# Mutating a minibinder against Haloferula gluconokinase

The target is gluconokinase from Haloferula: MQSTPTDSKKVIVAGVSGSGKTTIGLELARMLDAEFLDGDDYHRPESVAKMAGGEALTDEDRAGWLTELGETMSNRHCPTVLACSALKKIYRDRLRELCDGLSFVLLTADTAEIRERMKERGKDDGHFMPPALLDSQLATLETGDDMIVVENVGPPEEVAARIFKLI

The starting minibinder is: MKFNLSDKVWDDLADILYEIASKGLFKYKALGGAYTFRDLHDEVEAKFKARGEEYIANNPELTEDEKEAVREFFKYNLAMFMLDVGTQ

Here is the predicted structure of the unmutated complex.
Amino acid sequence: MQSTPTDSKKVIVAGVSGSGKTTIGLELARMLDAEFLDGDDYHRPESVAKMAGGEALTDEDRAGWLTELGETMSNRHCPTVLACSALKKIYRDRLRELCDGLSFVLLTADTAEIRERMKERGKDDGHFMPPALLDSQLATLETGDDMIVVENVGPPEEVAARIFKLI
Amino acid sequence: MKFNLSDKVWDDLADILYEIASKGLFKYKALGGAYTFRDLHDEVEAKFKARGEEYIANNPELTEDEKEAVREFFKYNLAMFMLDVGTQ
């Protein structure tokens, strides 16, 4: 017997920059009739300004950010999809402490395709992500059995459908 | 943020950005705490400014609006680069 109707689904779409978290997350949210949240919107403006000016986030800044994300997800009474890189297991563990029933979906994609996607996106929005940053994110990524792994190949609707079947 | 620049200028600026940011990031990761987040910001900022002005000087056909777009490109991408690094 299914105990969790779709209005209780809580899904994090994770992965490196350029893996498709936003595009696939939005399509998945459409399929689930879910609210879509972007984790980067939850950094405090002060923290954003500090980093842009060369001051690193403290451990307390990051813990506060994770707490706000987890509580935001936990307080939703509807299906919710959050796009958040969630590269380290300790971040995922913290979010699970704050919100029951989270599914973590890791989007993977061919590295060359990510680089091309980011270059094309840079021409549209002016934000160029250097390839070395992608390599750094991939090196930081801690994969494990705490995530459902889905390859981002094909049209976004088909990718989201594959995620839907697994969550 | 959109910048009103030709495809050639976009590609040239992207190449400059990638070269500088990649070297900075390599040092940041390789040197542990000896090369700080502040050091990364300050070095990349200085190099973006210097290479941006060099590019402008070497491309006199750029309009004044395009020259300003080059400067804004590097200012914006410095901020975005530091956010990308700092939120990992």
């Amino acid at each position: 017997m299914q105990s969790t109707p779709t209005d209780s689904k809580k899904v994090i779409v994770a992965g490196v920059s350029g893996s498709g978290k936003t595009t696939i997350g939005l399509e998945l949210a459409r399929m689930l009739d879910a609210e879509f949240l972007d984790g980067d919107d939850y950094h405090r403006p002060e923290s954003v300004a500090k980093m842009a000016g060369g001051e690193a986030l403290t451990d307390e800044d990051r813990a506060g950010w994770l707490t706000e994300l987890g509580e935001t997800m936990s307080n939703r009474h509807c299906p919710t999809v959050l796009a958040c890189s969630a590269l380290k297991k300790i971040y995922r563990d913290r979010l699970r402490e704050l919100c029951d029933g989270l599914s973590f979906v890791l989007l993977t994609a061919d590295t060359a395709e990510i680089r091309e996607r980011m270059k094309e996106r840079g021409k549209d929005d002016g934000h160029f992500m250097p390839p070395a940053l992608l390599d750094s994110q991939l090196a930081t990524l801690e994969t494990g059995d705490d995530m459902i792994v889905v390859e981002n190949v094909g049209p976004p609707e088909e990718v989201a459908a594959r995620i839907f079947k697994l969550i | 943020m959109k910048f009103n620049l030709s495809d050639k200028v976009w590609d040239d600026l992207a190449d400059i950005l990638y070269e500088i940011a990649s070297k900075g990031l390599f040092k940041y990761k390789a040197l542990g705490g000896a090369y700080t987040f502040r050091d990364l910001h300050d070095e990349v900022e200085a190099k973006f400014k210097a290479r941006g002005e060099e590019y402008i000087a070497n491309n006199p056909e750029l309009t004044e609006d395009e020259k300003e777009a080059v400067r804004e490109f590097f200012k914006y991408n410095l901020a975005m680069f530091m956010l990308d690094v700092g939120t990992q």

All structures and binding effects described here are computed rather than measured.

## Candidate 1

The binder's Leu25 rests against target Ala132 and Leu133. Is tyrosine in its place a gain or a loss for binding?

Prediction: Seemingly neither, so the starting design remains the incumbent. Tyrosine keeps both contacts and hydrogen-bonds to target Ser136, without evident benefit.

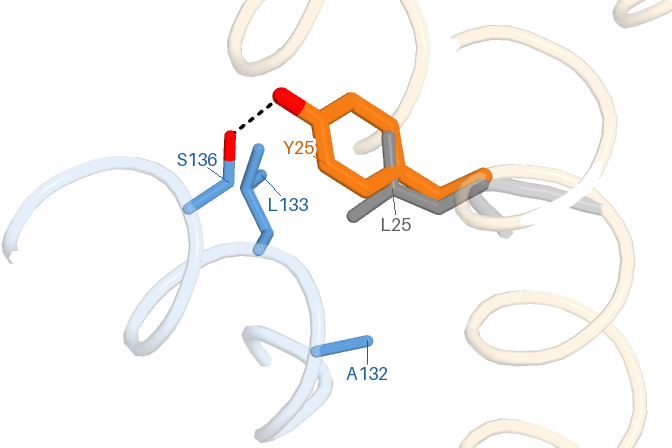
Tyrosine (orange) in place of binder Leu25 (gray), with target Ala132, Leu133 and Ser136 (blue). Here and below, any dashes link polar atoms that lie close in one sampled model; some don't hold up in repeat predictions, and the text doesn't count them.

## Candidate 2

Leu83, in the binder's third helix, touches target Val48 and Met51. Does phenylalanine in its place improve, impair or maintain binding?

Prediction: It likely improves binding and joins the incumbent. The ring also reaches target Asp40 and His43, probably covering this patch more fully than leucine can.

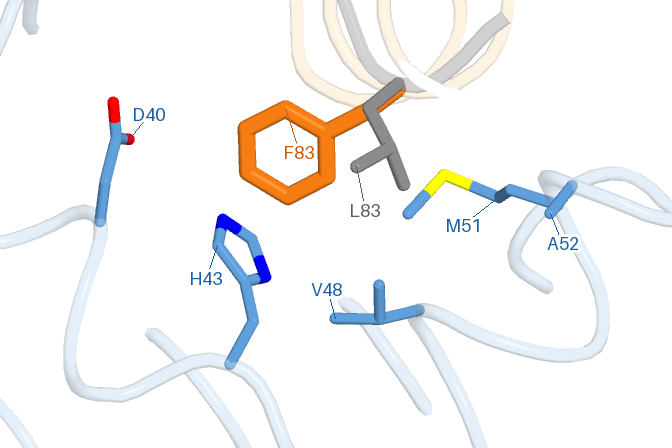
Phenylalanine in place of Leu83, with target Asp40, His43, Val48 and Met51.

## Candidate 3

His41, in the binder's second helix, hydrogen-bonds to the backbone of target Ala52 and lies against Gly53 and Gly54. Should valine in its place worry us?

Prediction: Yes, binding is expected to worsen greatly, and histidine stays. Valine touches only Gly54, and its side chain cannot hydrogen-bond. That probably explains the cost, along with bonds lost from binder Gly86 and Gln88 to target Arg62 and Ser136, respectively.

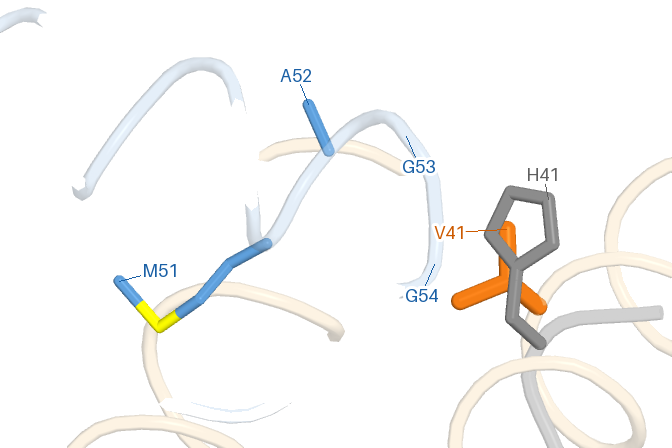
Valine in place of His41, with target Ala52, Gly53 and Gly54.

## Candidate 4

Binder Phe37 sits against target Met51, Gly54, Glu55 and Ala56. Would tyrosine in its place loosen the hold?

Prediction: No, the modelled hold is about the same, and the incumbent stands. The ring keeps its neighbours, and the hydroxyl finds no bonding partner on the target.

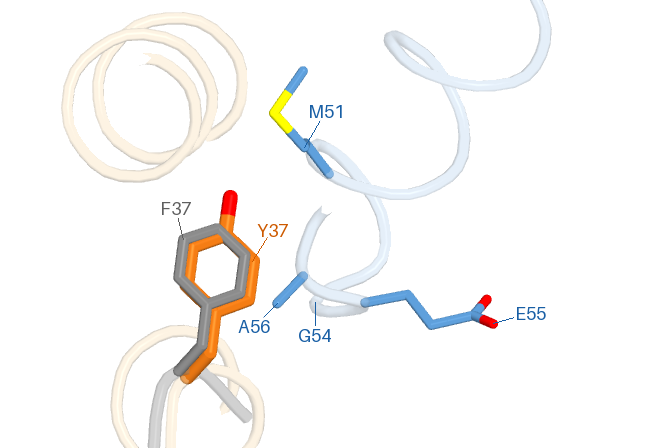
Tyrosine in place of Phe37, with target Met51, Gly54, Glu55 and Ala56.

## Candidate 5

The backbone of binder Gly86, late in the third helix, hydrogen-bonds to target Arg62. Does tyrosine in place of Gly86 strengthen or weaken the complex?

Prediction: It should weaken it sharply, so glycine stays. Tyrosine reaches target Met51 and Leu57, but binder positions 86 and 88 lose their bonds to Arg62, and binder Thr87 loses its packing. The bulky ring probably displaces the helix end.

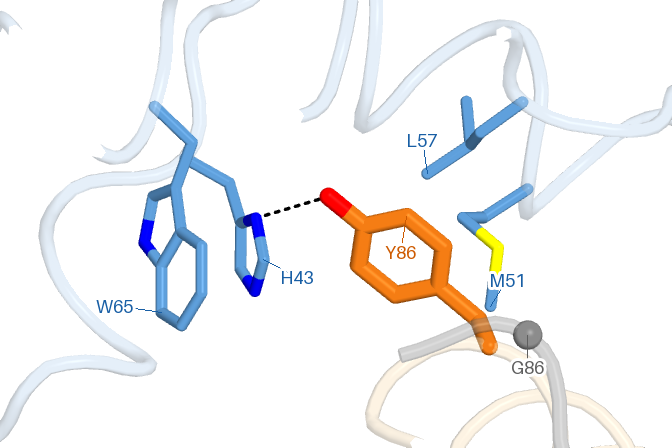
Tyrosine in place of Gly86, with target His43, Met51, Leu57 and Trp65.

## Candidate 6

Binder Thr87 nestles against target His43 and Met51. Is glutamate in its place a gain or a loss?

Prediction: Seemingly a large loss, and threonine stays. Glutamate hydrogen-bonds to His43 and, through its backbone, target Arg62, but it leaves Met51 and approaches target Asp40, which binder Phe83 no longer touches. Repulsion between the negative charges likely outweighs the new bonds.

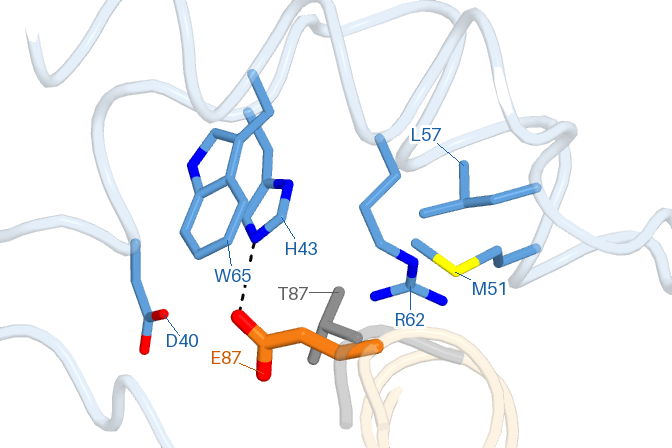
Glutamate in place of Thr87, with target Asp40, His43, Met51 and Arg62.

## Candidate 7

Trp10, in the binder's first helix, contacts target Gly126 and Phe128. Would you estimate that leucine in its place improves, impairs or maintains binding?

Prediction: It likely improves binding and is carried forward. Of the two contacts, leucine keeps only Phe128, which binder Leu17 stops touching. The contacts do not explain this gain.

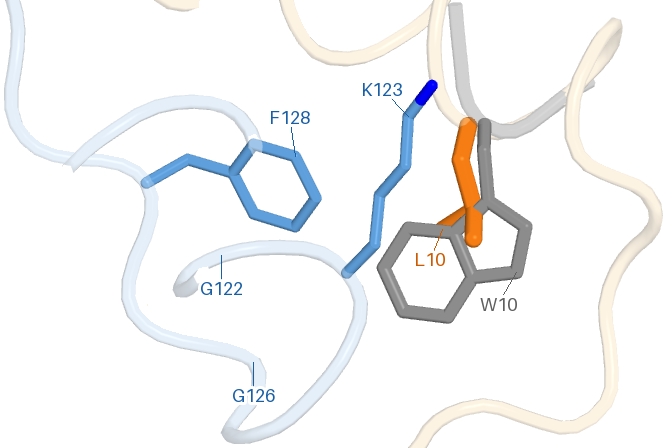
Leucine in place of Trp10, with target Lys123, Gly126 and Phe128.

## Candidate 8

Binder Phe83 covers target Asp40, His43, Val48 and Met51. Is there reason to fear tyrosine in its place?

Prediction: No, it seems to leave computed binding alone, and the incumbent stands. Tyrosine preserves the packing and hydrogen-bonds to Asp40, perhaps only repaying the cost of shedding water.

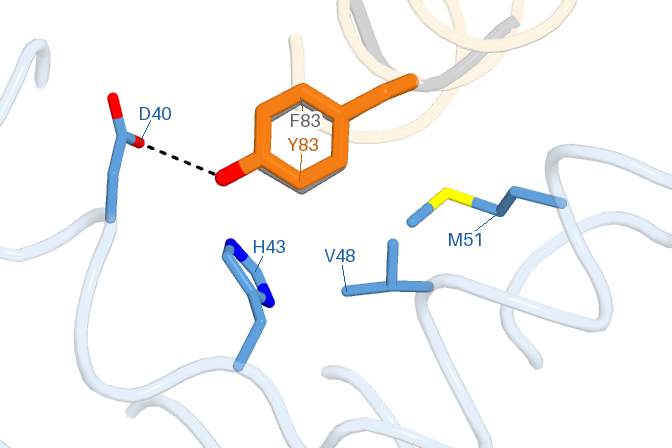
Tyrosine in place of Phe83, with target Asp40, His43, Val48 and Met51.

## Candidate 9

With Leu10 now in the binder, its Phe37 still meets target Met51, Gly54, Glu55 and Ala56. Would tyrosine in place of Phe37 loosen this version's hold?

Prediction: No, the expected hold barely changes, and phenylalanine stays. The contacts again match, suggesting that the ring does the work.

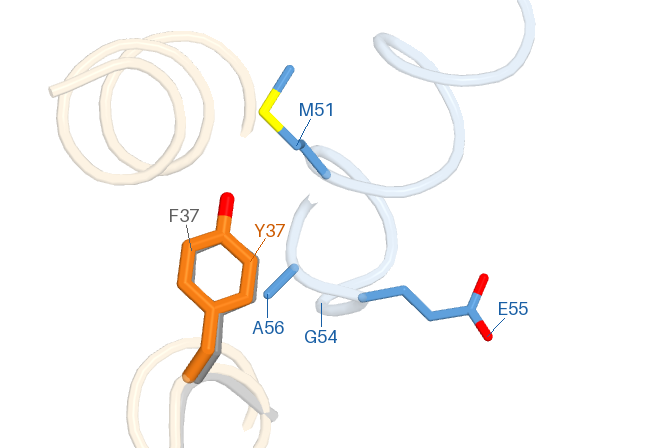
Tyrosine in place of Phe37, with target Met51, Gly54, Glu55 and Ala56.

## Candidate 10

Binder Met1 pairs its backbone with that of target Asp125 and Gly126. Does threonine in place of Met1 strengthen or weaken the complex?

Prediction: It likely does neither, so methionine stays. Threonine only grazes target Lys123 and Asp124, but a new backbone hydrogen bond from binder Lys2 to Asp124 may compensate.

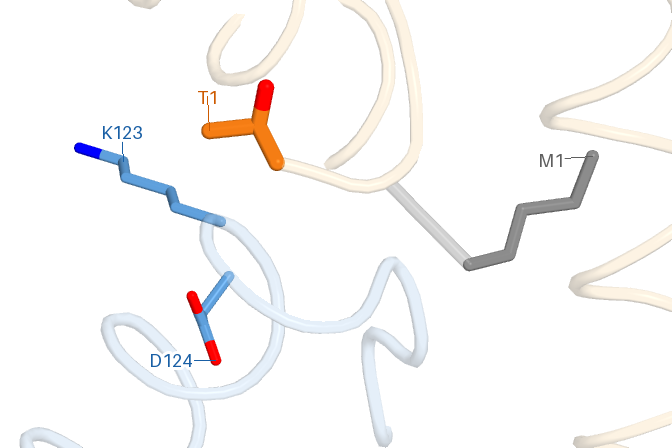
Threonine in place of Met1, with target Lys123 and Asp124 and the old binder overlaid on the new pose.

## Candidate 11

Lys29, in the binder's first helix, hydrogen-bonds to target Ser136. Would you call arginine in its place a gain or a loss?

Prediction: Seemingly a wash, and lysine stays. Arginine makes the same bond and leans on the serine, so either long donor apparently serves.

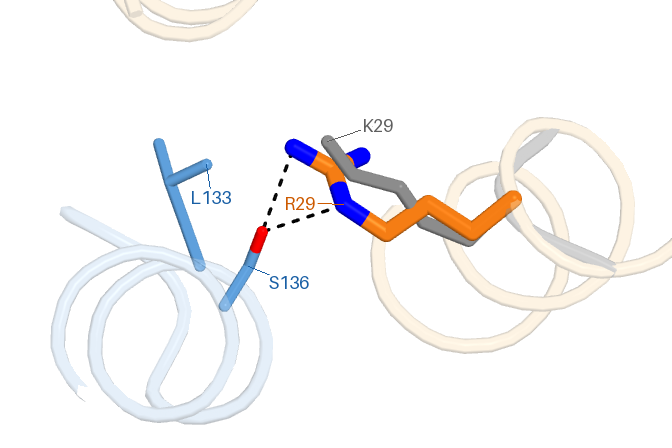
Arginine in place of Lys29, with target Leu133 and Ser136.

## Candidate 12

Binder Thr87 touches target His43 and Met51. Does methionine in its place improve, impair or maintain binding?

Prediction: It likely maintains binding, and the incumbent stands. Methionine adds contacts with target Leu57 and Trp65 and a backbone bond to Arg62, while binder Phe83 parts from target Asp40. Tolerance of this long, neutral side chain suggests that glutamate's trouble is charge more than length.

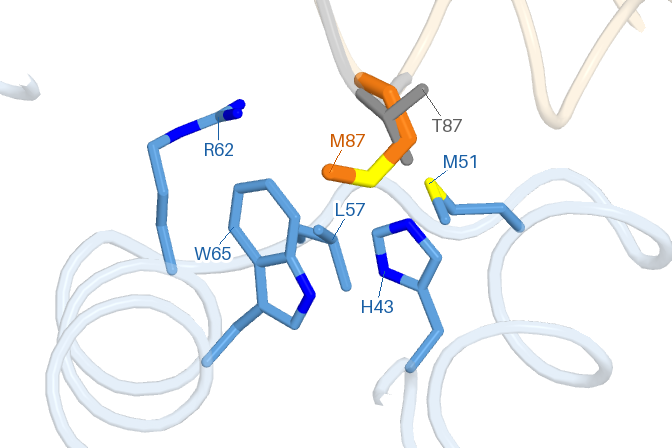
Methionine in place of Thr87, with target His43, Met51, Leu57, Arg62 and Trp65.

## Candidate 13

Arg38, in the binder's second helix, hydrogen-bonds to the backbone of target Gly53 and Gly54 and rests on the latter. Should serine in its place cause concern?

Prediction: No, modelled binding holds steady, though arginine is retained. Serine keeps only the backbone-to-backbone bond with Gly54, so the side chain seems to contribute little.

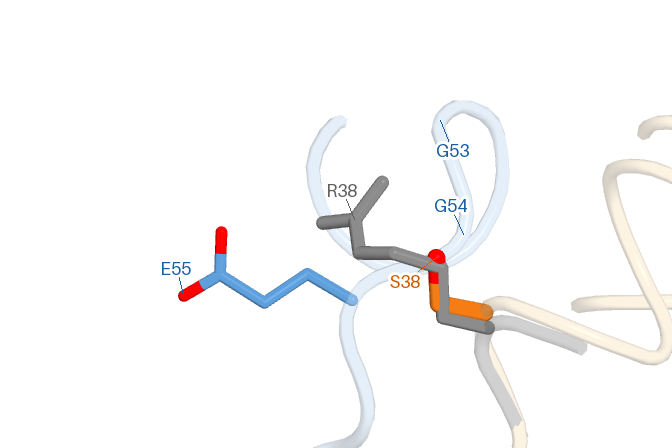
Serine in place of Arg38, with target Gly53, Gly54 and Glu55.

## Candidate 14

Binder Arg38 still engages target Gly53 and Gly54. Would you expect lysine in its place to loosen the hold?

Prediction: No, the hold should be much the same, and the incumbent stands. Lysine, also long and positive, reproduces arginine's contacts.

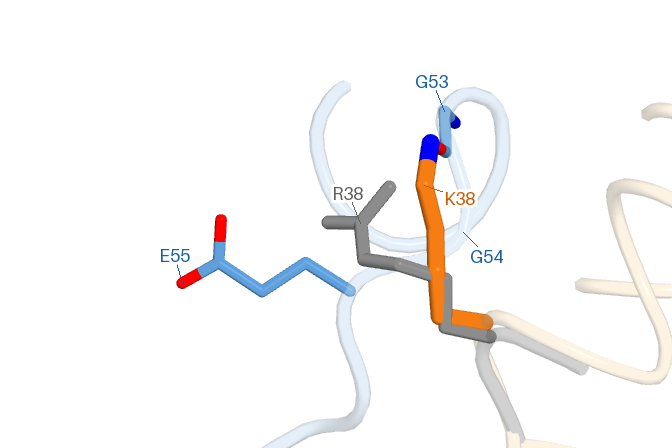
Lysine in place of Arg38, with target Gly53, Gly54 and Glu55.

## Candidate 15

The binder takes proline in place of Met1, tyrosine in place of both Phe37 and Phe83, and leucine in place of Val85. Beforehand, Met1 bonds to target Asp125 and Gly126, both rings touch target Met51 and its surroundings, and Val85 just brushes target Leu133. Do these mutations strengthen or weaken the complex?

Prediction: Together they should strengthen it, giving a new incumbent. Binder Leu85 settles against Leu133, Tyr83 hydrogen-bonds to target Asp40, and Tyr37 keeps the ring's contacts. Pro1 makes scant contact, while binder Lys2 bonds to the backbone of target Asp124. Fuller hydrophobic packing may help, but no single mutation can be credited: each tyrosine is neutral alone, and Pro1 and Leu85 are untested separately.

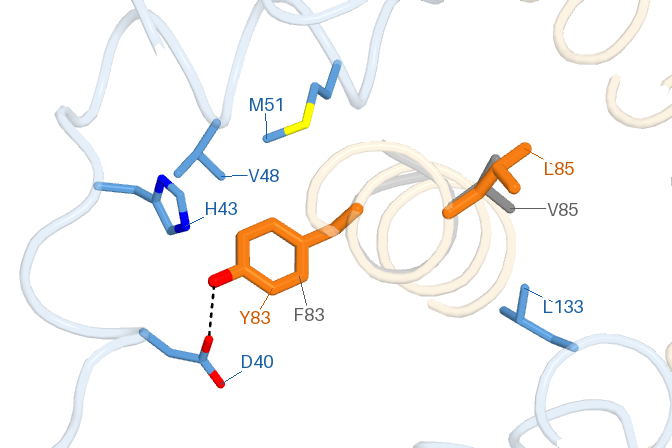
Tyrosine in place of Phe83 and leucine in place of Val85, with target Asp40, His43, Val48, Met51 and Leu133.

## Candidate 16

The binder takes alanine in place of Ser22, phenylalanine in place of both Leu25 and Tyr37, and asparagine in place of Tyr83. Beforehand, Ser22 skims target Ala132, Leu25 meets target Ala132 and Leu133, Tyr37 lies by target Met51 and Gly54 to Ala56, and Tyr83 spans target Asp40, His43, Val48 and Met51. Is the combination a gain or a loss?

Prediction: Seemingly a loss, so the incumbent stands. Binder Asn83 retains only Val48 and Met51, while positions 22 and 37 keep their contacts. Binder Phe25 gains target Ser136 and binder Phe26 gains Ala132, but hydrogen bonds from binder Lys29 and Gln88 to target Ser136 and Thr140, respectively, disappear. Losing the ring at 83 is a plausible cause, though not an isolated one.

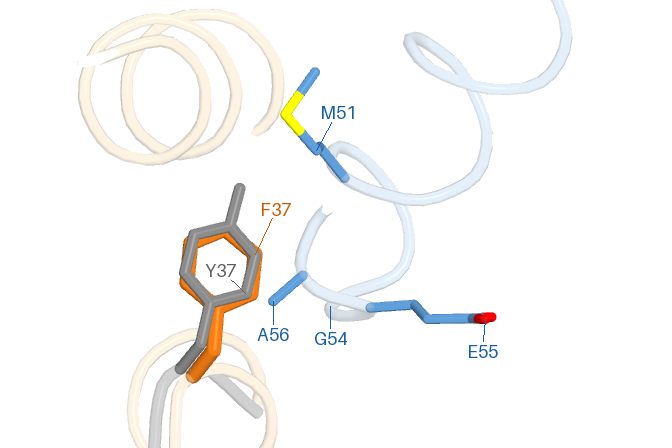
Phenylalanine in place of Tyr37, with target Met51, Gly54, Glu55 and Ala56.

## What the target wants

Candidate 15 is the best design, predicted to bind far better than the start, and carries Pro1, Leu10, Tyr37, Tyr83 and Leu85: PKFNLSDKVLDDLADILYEIASKGLFKYKALGGAYTYRDLHDEVEAKFKARGEEYIANNPELTEDEKEAVREFFKYNLAMFMYDLGTQ

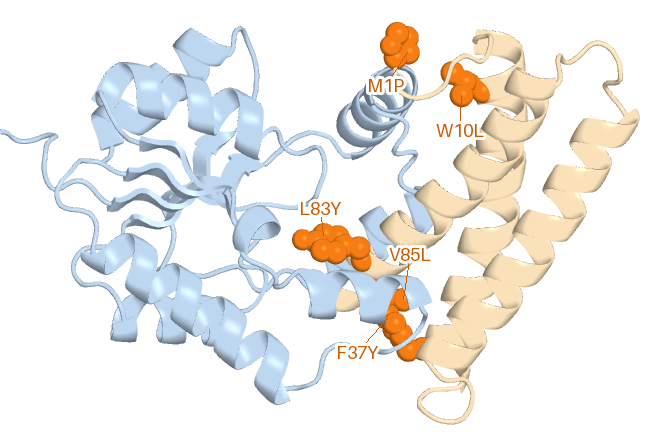
The final complex, with the target pale blue, the binder pale orange and side chains that differ from the start as orange spheres.

The predictions favor an aromatic ring at binder position 83, spanning target Asp40, His43, Val48 and Met51, and leucine over tryptophan at 10, beside target Phe128. They also favor keeping binder His41, with its bond to the target backbone, and tiny Gly86 near target Arg62. Leucine at 85 has support only in combination.

The binder's Tyr18, Phe73, Tyr76, Asn77, Phe81 and Asp84 supply rings and hydrogen bonds along the target's Gly126 to Pro130 loop, though none is varied here. Binder positions 1, 25, 29, 37 and 38 tolerate the single mutations tried, without predicted gain.

The predictions argue against a short, nonpolar side chain at 41, a bulky ring at 86, and negative charge at 87, where neutral threonine or methionine better suits the neighbourhood of target Asp40.